Interviewer: How does a small helical binder grip a site where greasy side chains sit among threonines, a charged lysine and exposed backbone? That is the problem posed by the heat shock protein Hsp15.

The target sequence is: MSEGETQKLRLDKWLWYARFFKTRTLASTVVSAGHVRVNRQPIKKPGHMIKPGDVITFPQGPHIRVIEILGLSDRRGPAVEAQQLYNDLDPPQPRAREEQFDVARRDKGAGRPTKKERRDTDQLRSAW

The starting minibinder is: MDELDRALAAFIRRNGADYDEFYEVYLRNRERIRRLYGGASSPEEAAMKMALYIQYLIDEEEQ

Computed backbone of the complex, before any changes:
Amino acid sequence: MSEGETQKLRLDKWLWYARFFKTRTLASTVVSAGHVRVNRQPIKKPGHMIKPGDVITFPQGPHIRVIEILGLSDRRGPAVEAQQLYNDLDPPQPRAREEQFDVARRDKGAGRPTKKERRDTDQLRSAW
Amino acid sequence: MDELDRALAAFIRRNGADYDEFYEVYLRNRERIRRLYGGASSPEEAAMKMALYIQYLIDEEEQ
């Protein structure tokens, strides 16, 4: 390995290797939709090259993740290996999950199942 | 099965995710997921957002 060369990796591959997305195709789709920022700039090219030191920002559930890239990889390894690839600069607070429930509670009348909803569920099962 | 359901199923298949796991989580949370993310600018955008939320719920259970 030549000293002084900075290794780089595609954004979509890295997101998948670091286990932020279940598949590489999902990571590519999210990047193309404009939901990922690299160093504060929105990036729509899944093949955008990233390197250690870059900071990636993206939504995950009710949270916005702020992730510093620490390393690259040549494979999607187990979770403990993936966790070594990044530093979480703004880890989710314990209360963030409770705020998620508060949003869901605001629509209390909408939670009751109806006959149409049961039929829709049966149709979904059949299509699955 | 409506346009959102079809779009979500197609998205999940296209992305190679575990159908059984996503399907079960979606069924348990269908009304909430659709309320939160089903109103995007297109069914494809909604399907992506719903799938991402389902993935988040799955990851939370694995913690």

Designer: The structures here are computed, so every binding effect is a prediction too, not a measurement. At the outset, the binder's first and third helices meet the surface around target Leu26, while its first and second touch the target's C-terminal end. Each variant is made from the best design so far, the parent, and compared with it.

Interviewer: Does arginine in place of the binder's Tyr37 push affinity up or down?

Designer: Down, by prediction, so the parent stays. This second-helix tyrosine only grazes target Gly61, yet with arginine the binder has no reliable placement. So light a contact doesn't explain the loss.

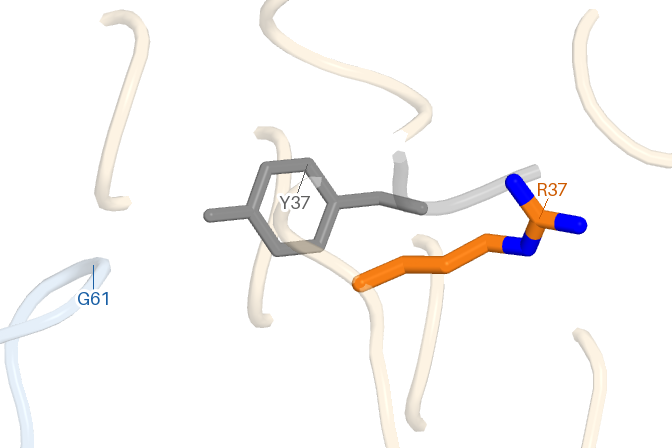
Arginine in place of Tyr37 near target Gly61, with the old side chain gray, the new one orange and the target blue. Only one of the repeated predictions is pictured each time, with dashes for its possible hydrogen bonds; a bond that most other predictions lack is treated as absent in the text.

Interviewer: True or false: leucine in place of Asp5, tryptophan in place of Tyr26, glutamate in place of Arg32 and tryptophan in place of Leu52 together cost binding.

Designer: True, the predicted loss is large, and no dependable pose emerges. In the parent, third-helix Leu52 nestles against target Phe21, Leu26 and Val30, where tryptophan may be too bulky. But binder Asp5 and Tyr26 also rest on target Leu124, and Arg32 brushes target Ala104, so blame can't be assigned.

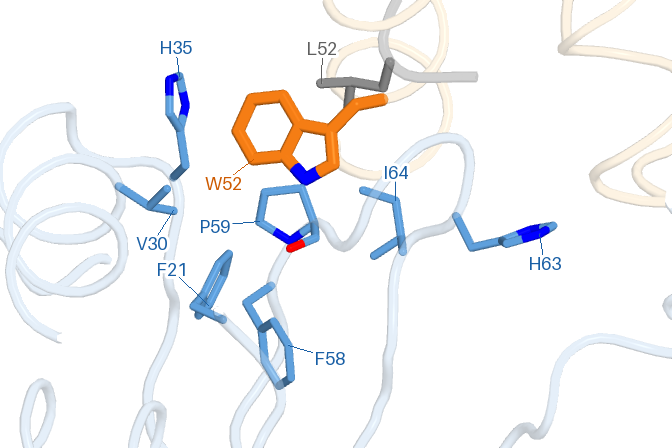
Tryptophan in place of Leu52, with target residues including Phe21, Val30 and His35.

Interviewer: Would histidine in place of Tyr37, proline in place of Met48, phenylalanine in place of Gln55 and asparagine in place of Leu57 hurt?

Designer: Yes, they're predicted to hurt badly, leaving the pose uncertain. In the parent's third helix, Met48 covers target Val30, Ala33 and His35, and Gln55 hydrogen-bonds to the backbone of target Phe20 and Lys22. Proline can disrupt a helix and phenylalanine's ring can't make those bonds, so both are suspects. The other two positions have little or no target contact.

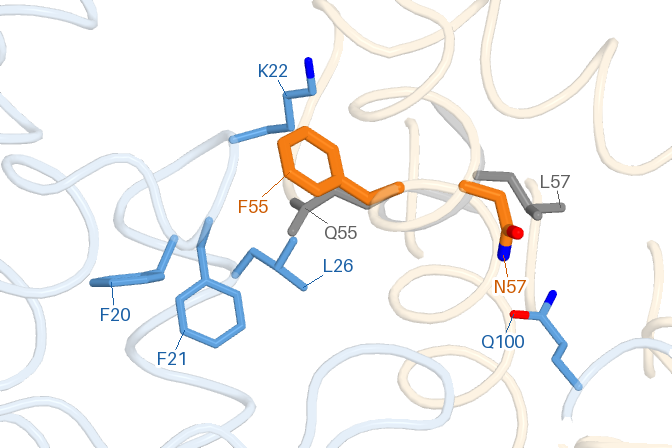
Phenylalanine in place of Gln55 and asparagine in place of Leu57, overlaid on the parent's pose near target Phe20, Phe21 and Lys22.

Interviewer: With tryptophan in place of Phe22, does the variant retain, exceed or fall short of the parent's binding?

Designer: It far exceeds it in the predictions and becomes the parent. The second-helix phenylalanine hardly reaches target Lys22, whereas tryptophan lies against it. The larger ring probably covers more of the hydrocarbon chain that carries lysine's charge.

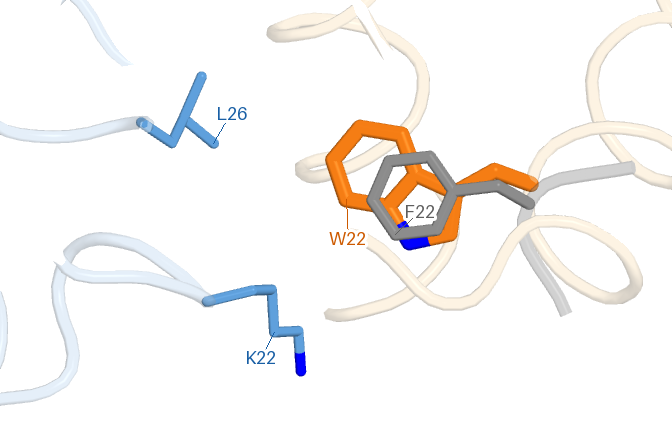
Tryptophan in place of Phe22, with target Lys22 and Leu26.

Interviewer: What is the binding consequence of serine in place of Arg14?

Designer: None, or nearly none, as modelled. Either side chain at this first-helix position just skims target Thr25, which suggests it contributes little. The pose shifts and binder Met1 leaves target Gln123, Leu124 and Ala127 without evident cost. The parent keeps arginine.

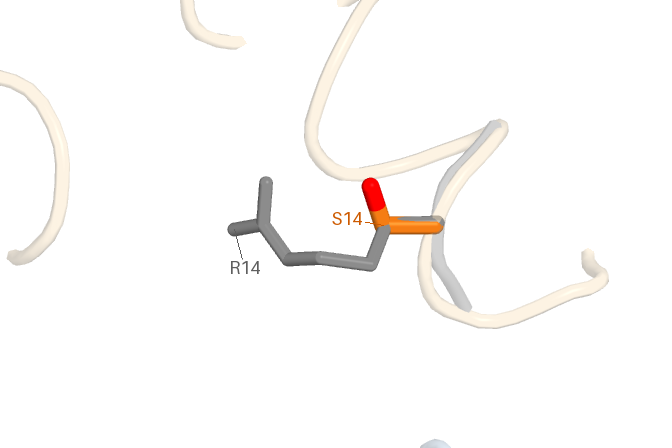
Serine in place of Arg14, with the parent overlaid on the new pose and no target residue close enough to draw.

Interviewer: Do tyrosine in place of Arg28, methionine in place of Glu45, asparagine in place of Met48 and tyrosine in place of Glu62 make it stick better?

Designer: No, computed binding is much worse, with no trustworthy pose. Binder Arg28 has no steady partner, but Glu45 hydrogen-bonds to target His35, Met48 supplies nonpolar packing, and Glu62 forms a salt bridge with target Lys22. Losing any of those could matter.

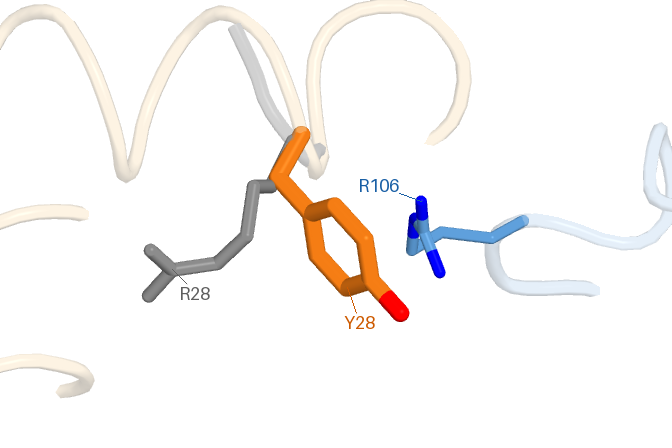
Tyrosine in place of Arg28, overlaid on the parent's pose near target Arg106.

Interviewer: Which way does affinity move with just aspartate in place of Arg28?

Designer: Sharply down, the predictions say. From the second helix, aspartate lightly touches target Ala110 and Gly111, and binder Asp20 even gains a salt bridge with target Arg125. These contacts don't account for the decline, though making an acidic binder more negative may play a part.

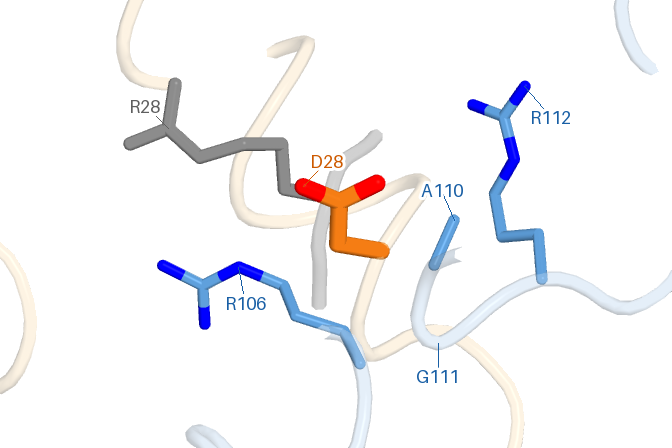
Aspartate in place of Arg28, with target Arg106, Ala110, Gly111 and Arg112.

Interviewer: True or false: arginine in place of Tyr53 costs some binding.

Designer: True, predicted binding drops. This third-helix tyrosine only brushes target Gly61, while arginine settles against target Pro62, and binder Tyr26 picks up target Trp128. Added contact needn't mean improvement. Perhaps a charge is poorly accommodated beside this uncharged stretch of loop.

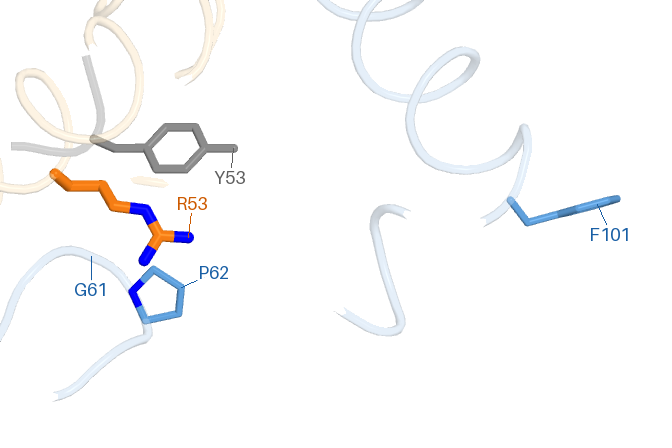
Arginine in place of Tyr53, with target Gly61, Pro62 and Phe101.

Interviewer: Would phenylalanine in place of Ile12 weaken the grip?

Designer: Yes, it's expected to weaken it greatly. Both side chains reach from the first helix to target Trp128, and binder Met1 loses its contact with target Gln123. That hardly explains so large an effect, although the ring might fit poorly between the binder's helices.

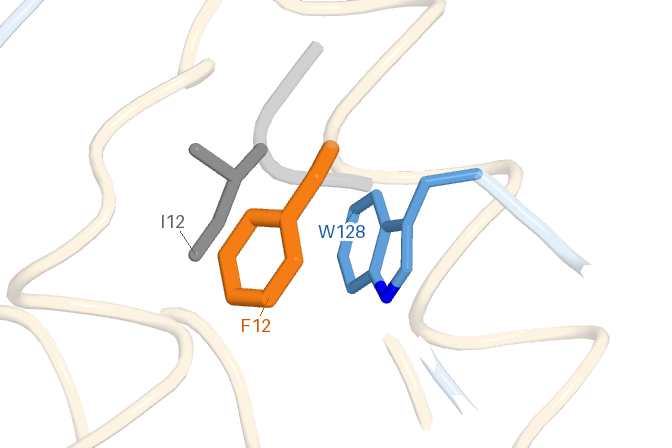
Phenylalanine in place of Ile12, with target Trp128.

Interviewer: Does histidine in place of Phe11 match, beat or fall short of the parent?

Designer: It falls far short in predicted binding. First-helix Phe11 presses against target Leu26 and Thr29, and with histidine the binder finds no convincing position. A smaller, more polar ring is probably a poor partner for that leucine.

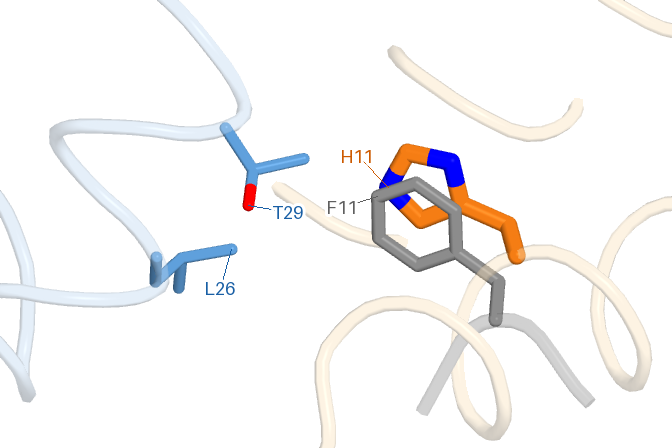
Histidine in place of Phe11, with target Leu26 and Thr29.

Interviewer: What verdict describes glutamate in place of Ile12, glycine in place of Asn15, histidine in place of Ala17 and tyrosine in place of Gln55?

Designer: Decline, predicted to be steep, with the pose unresolved. In the parent, Ile12 contacts target Trp128, Asn15 hydrogen-bonds to target Thr23 and Thr29, Ala17 grazes that same Thr23, and Gln55 bonds to the target's backbone. Packing and polar interactions may both suffer, but no single cause is isolated.

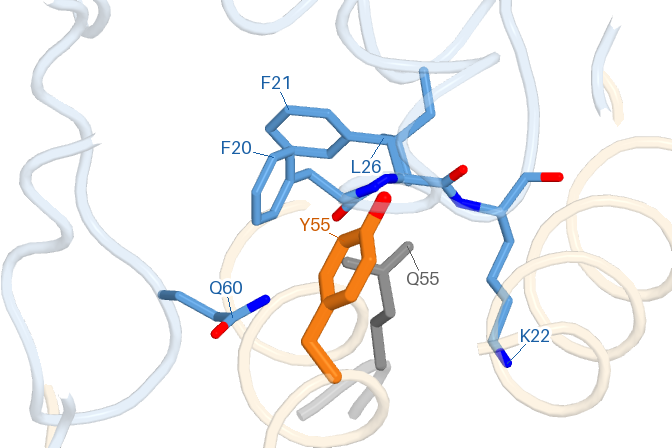
Tyrosine in place of Gln55, overlaid on the parent's pose near target Phe20, Phe21 and Lys22.

Interviewer: Does glutamine in place of Asn15 improve binding?

Designer: No, modelled binding is far worse. At the end of the first helix, Asn15 bonds through its backbone to target Thr23, hydrogen-bonds to target Thr29 and leans on target Leu26. Glutamine trades all that for packing against target Thr25, and binder Met1 loses target Gln123. One extra methylene apparently spoils the fit, even with the same amide group.

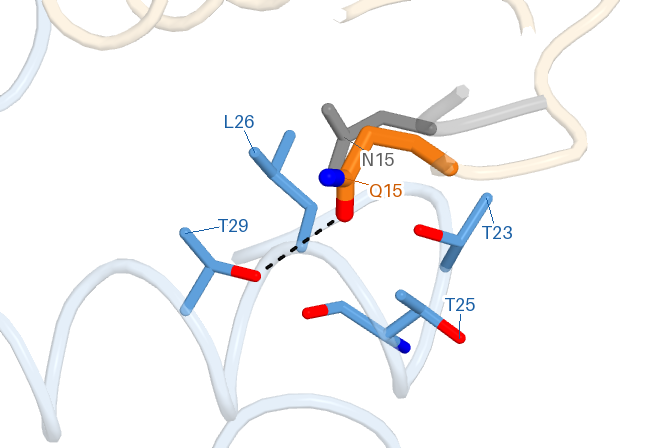
Glutamine in place of Asn15, with target Thr23, Thr25, Leu26 and Thr29.

Interviewer: Does arginine in place of Glu3 send affinity up or down?

Designer: Up, by prediction, and this variant becomes the parent. Neither residue, early in the first helix, has a lasting target contact. The pose shifts, binder Met1 leaves target Gln123 and Leu124, and binder Ile12 leaves target Trp128. The contacts offer no explanation for the gain.

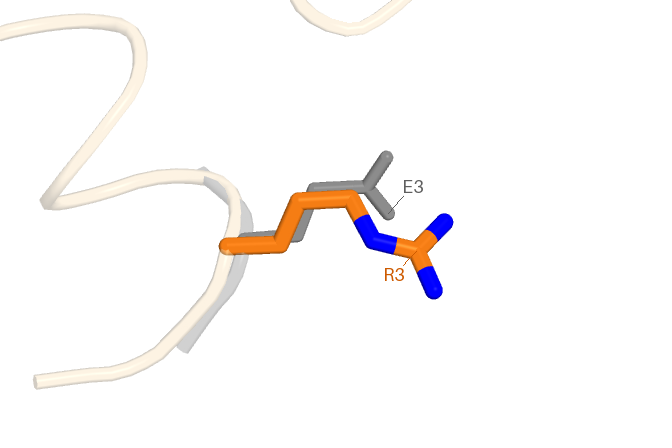
Arginine in place of Glu3, with the parent overlaid on the new pose and no target residue close enough to draw.

Interviewer: True or false: valine in place of Phe11 sacrifices binding.

Designer: True, the computed loss is severe, and no pose is credible. Valine is nonpolar but probably too short to span target Leu26 and Thr29 as phenylalanine does. Taken with histidine, this suggests the position needs both size and hydrophobicity.

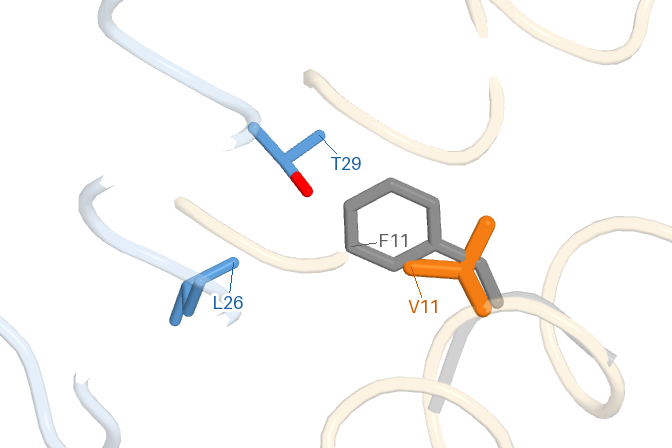
Valine in place of Phe11, overlaid on the parent's pose near target Leu26 and Thr29.

Interviewer: Would leucine in place of Ala17, proline in place of Ser41, arginine in place of Lys49 and arginine in place of Glu60 hurt?

Designer: No, they're predicted to help, and all four enter the parent. In a binder loop, Leu17 rests against target Thr23 and Leu26, where alanine scarcely reaches the threonine. Third-helix Arg49 trades lysine's glancing contact with target His35 for packing against target Trp128 and a hydrogen bond to its backbone. Binder Pro41 and Arg60 have no steady partners, and binder Tyr56 loses target Gln60 as the pose shifts. The new contacts plausibly help, but the credit belongs to the set.

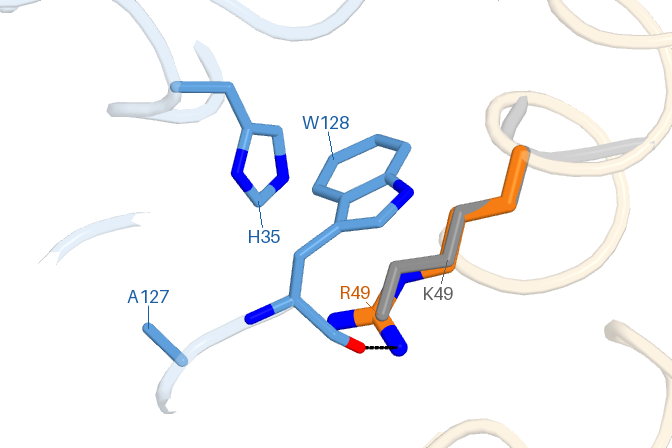
Arginine in place of Lys49 near target His35, Ala127 and Trp128, with the parent overlaid on the new pose.

Interviewer: Take methionine in place of Leu17, tyrosine in place of Trp22, aspartate in place of Glu45 and valine in place of Leu52. Does that retain, exceed or fall short of the parent's binding?

Designer: It falls far short, as predicted, so the parent stands. Binder Met17 keeps target Leu26 but loses Thr23, Tyr22 hardly reaches target Lys22, and Asp45 still bonds to target His35. Val52 keeps target Phe21 and adds Gln60, but loses Leu26, Val30 and Trp128. The shifted pose gains contacts with target Asp102 and Val103, while binder Tyr56 leaves target Gly61 and Pro62, and binder Asp59 loses its salt bridge to target Lys22. Together, the substitutions seem to loosen the central packing.

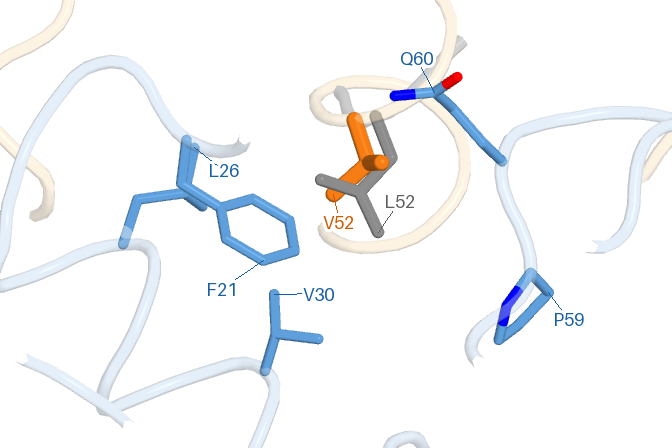
Valine in place of Leu52 near target Phe21, Leu26, Val30 and Gln60, with the parent overlaid on the new pose.

Interviewer: Which design is best overall?

Designer: The one carrying Arg3, Leu17, Trp22, Pro41, Arg49 and Arg60. It is predicted to bind far better than the start, with a confidently modelled interface.

Its sequence is: MDRLDRALAAFIRRNGLDYDEWYEVYLRNRERIRRLYGGAPSPEEAAMRMALYIQYLIDREEQ

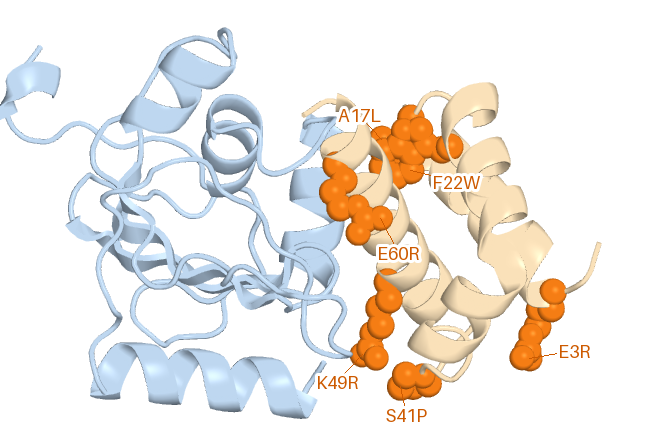
The whole final complex, with the target pale blue, the binder pale orange and side chains that differ from the start as orange spheres.

Interviewer: What does this target want from a binder?

Designer: The predictions favor a large nonpolar ring at binder position 11 against target Leu26 and Thr29, asparagine's short amide at 15 beside the target's threonines, and tryptophan at 22 against target Lys22. Single substitutions support each, along with an unexplained preference for arginine at 3.

The third helix's roles rest mostly on contacts and grouped substitutions. There the models favor nonpolar Met48 and Leu52 over the patch around target Val30, Gln55 bonding to the target's backbone, and Tyr53 and Tyr56 against target Gly61 and Pro62. Around them, binder Glu45 meets target His35, Arg49 meets target Trp128, and acidic Asp59 and Glu62 pair with target Lys22.

In the binder, the predictions discourage shrinking Phe11, lengthening Asn15, putting phenylalanine at 12, or placing arginine at 37 or 53. They also disfavor aspartate at 28, so a position with no steady target contact isn't necessarily free to change.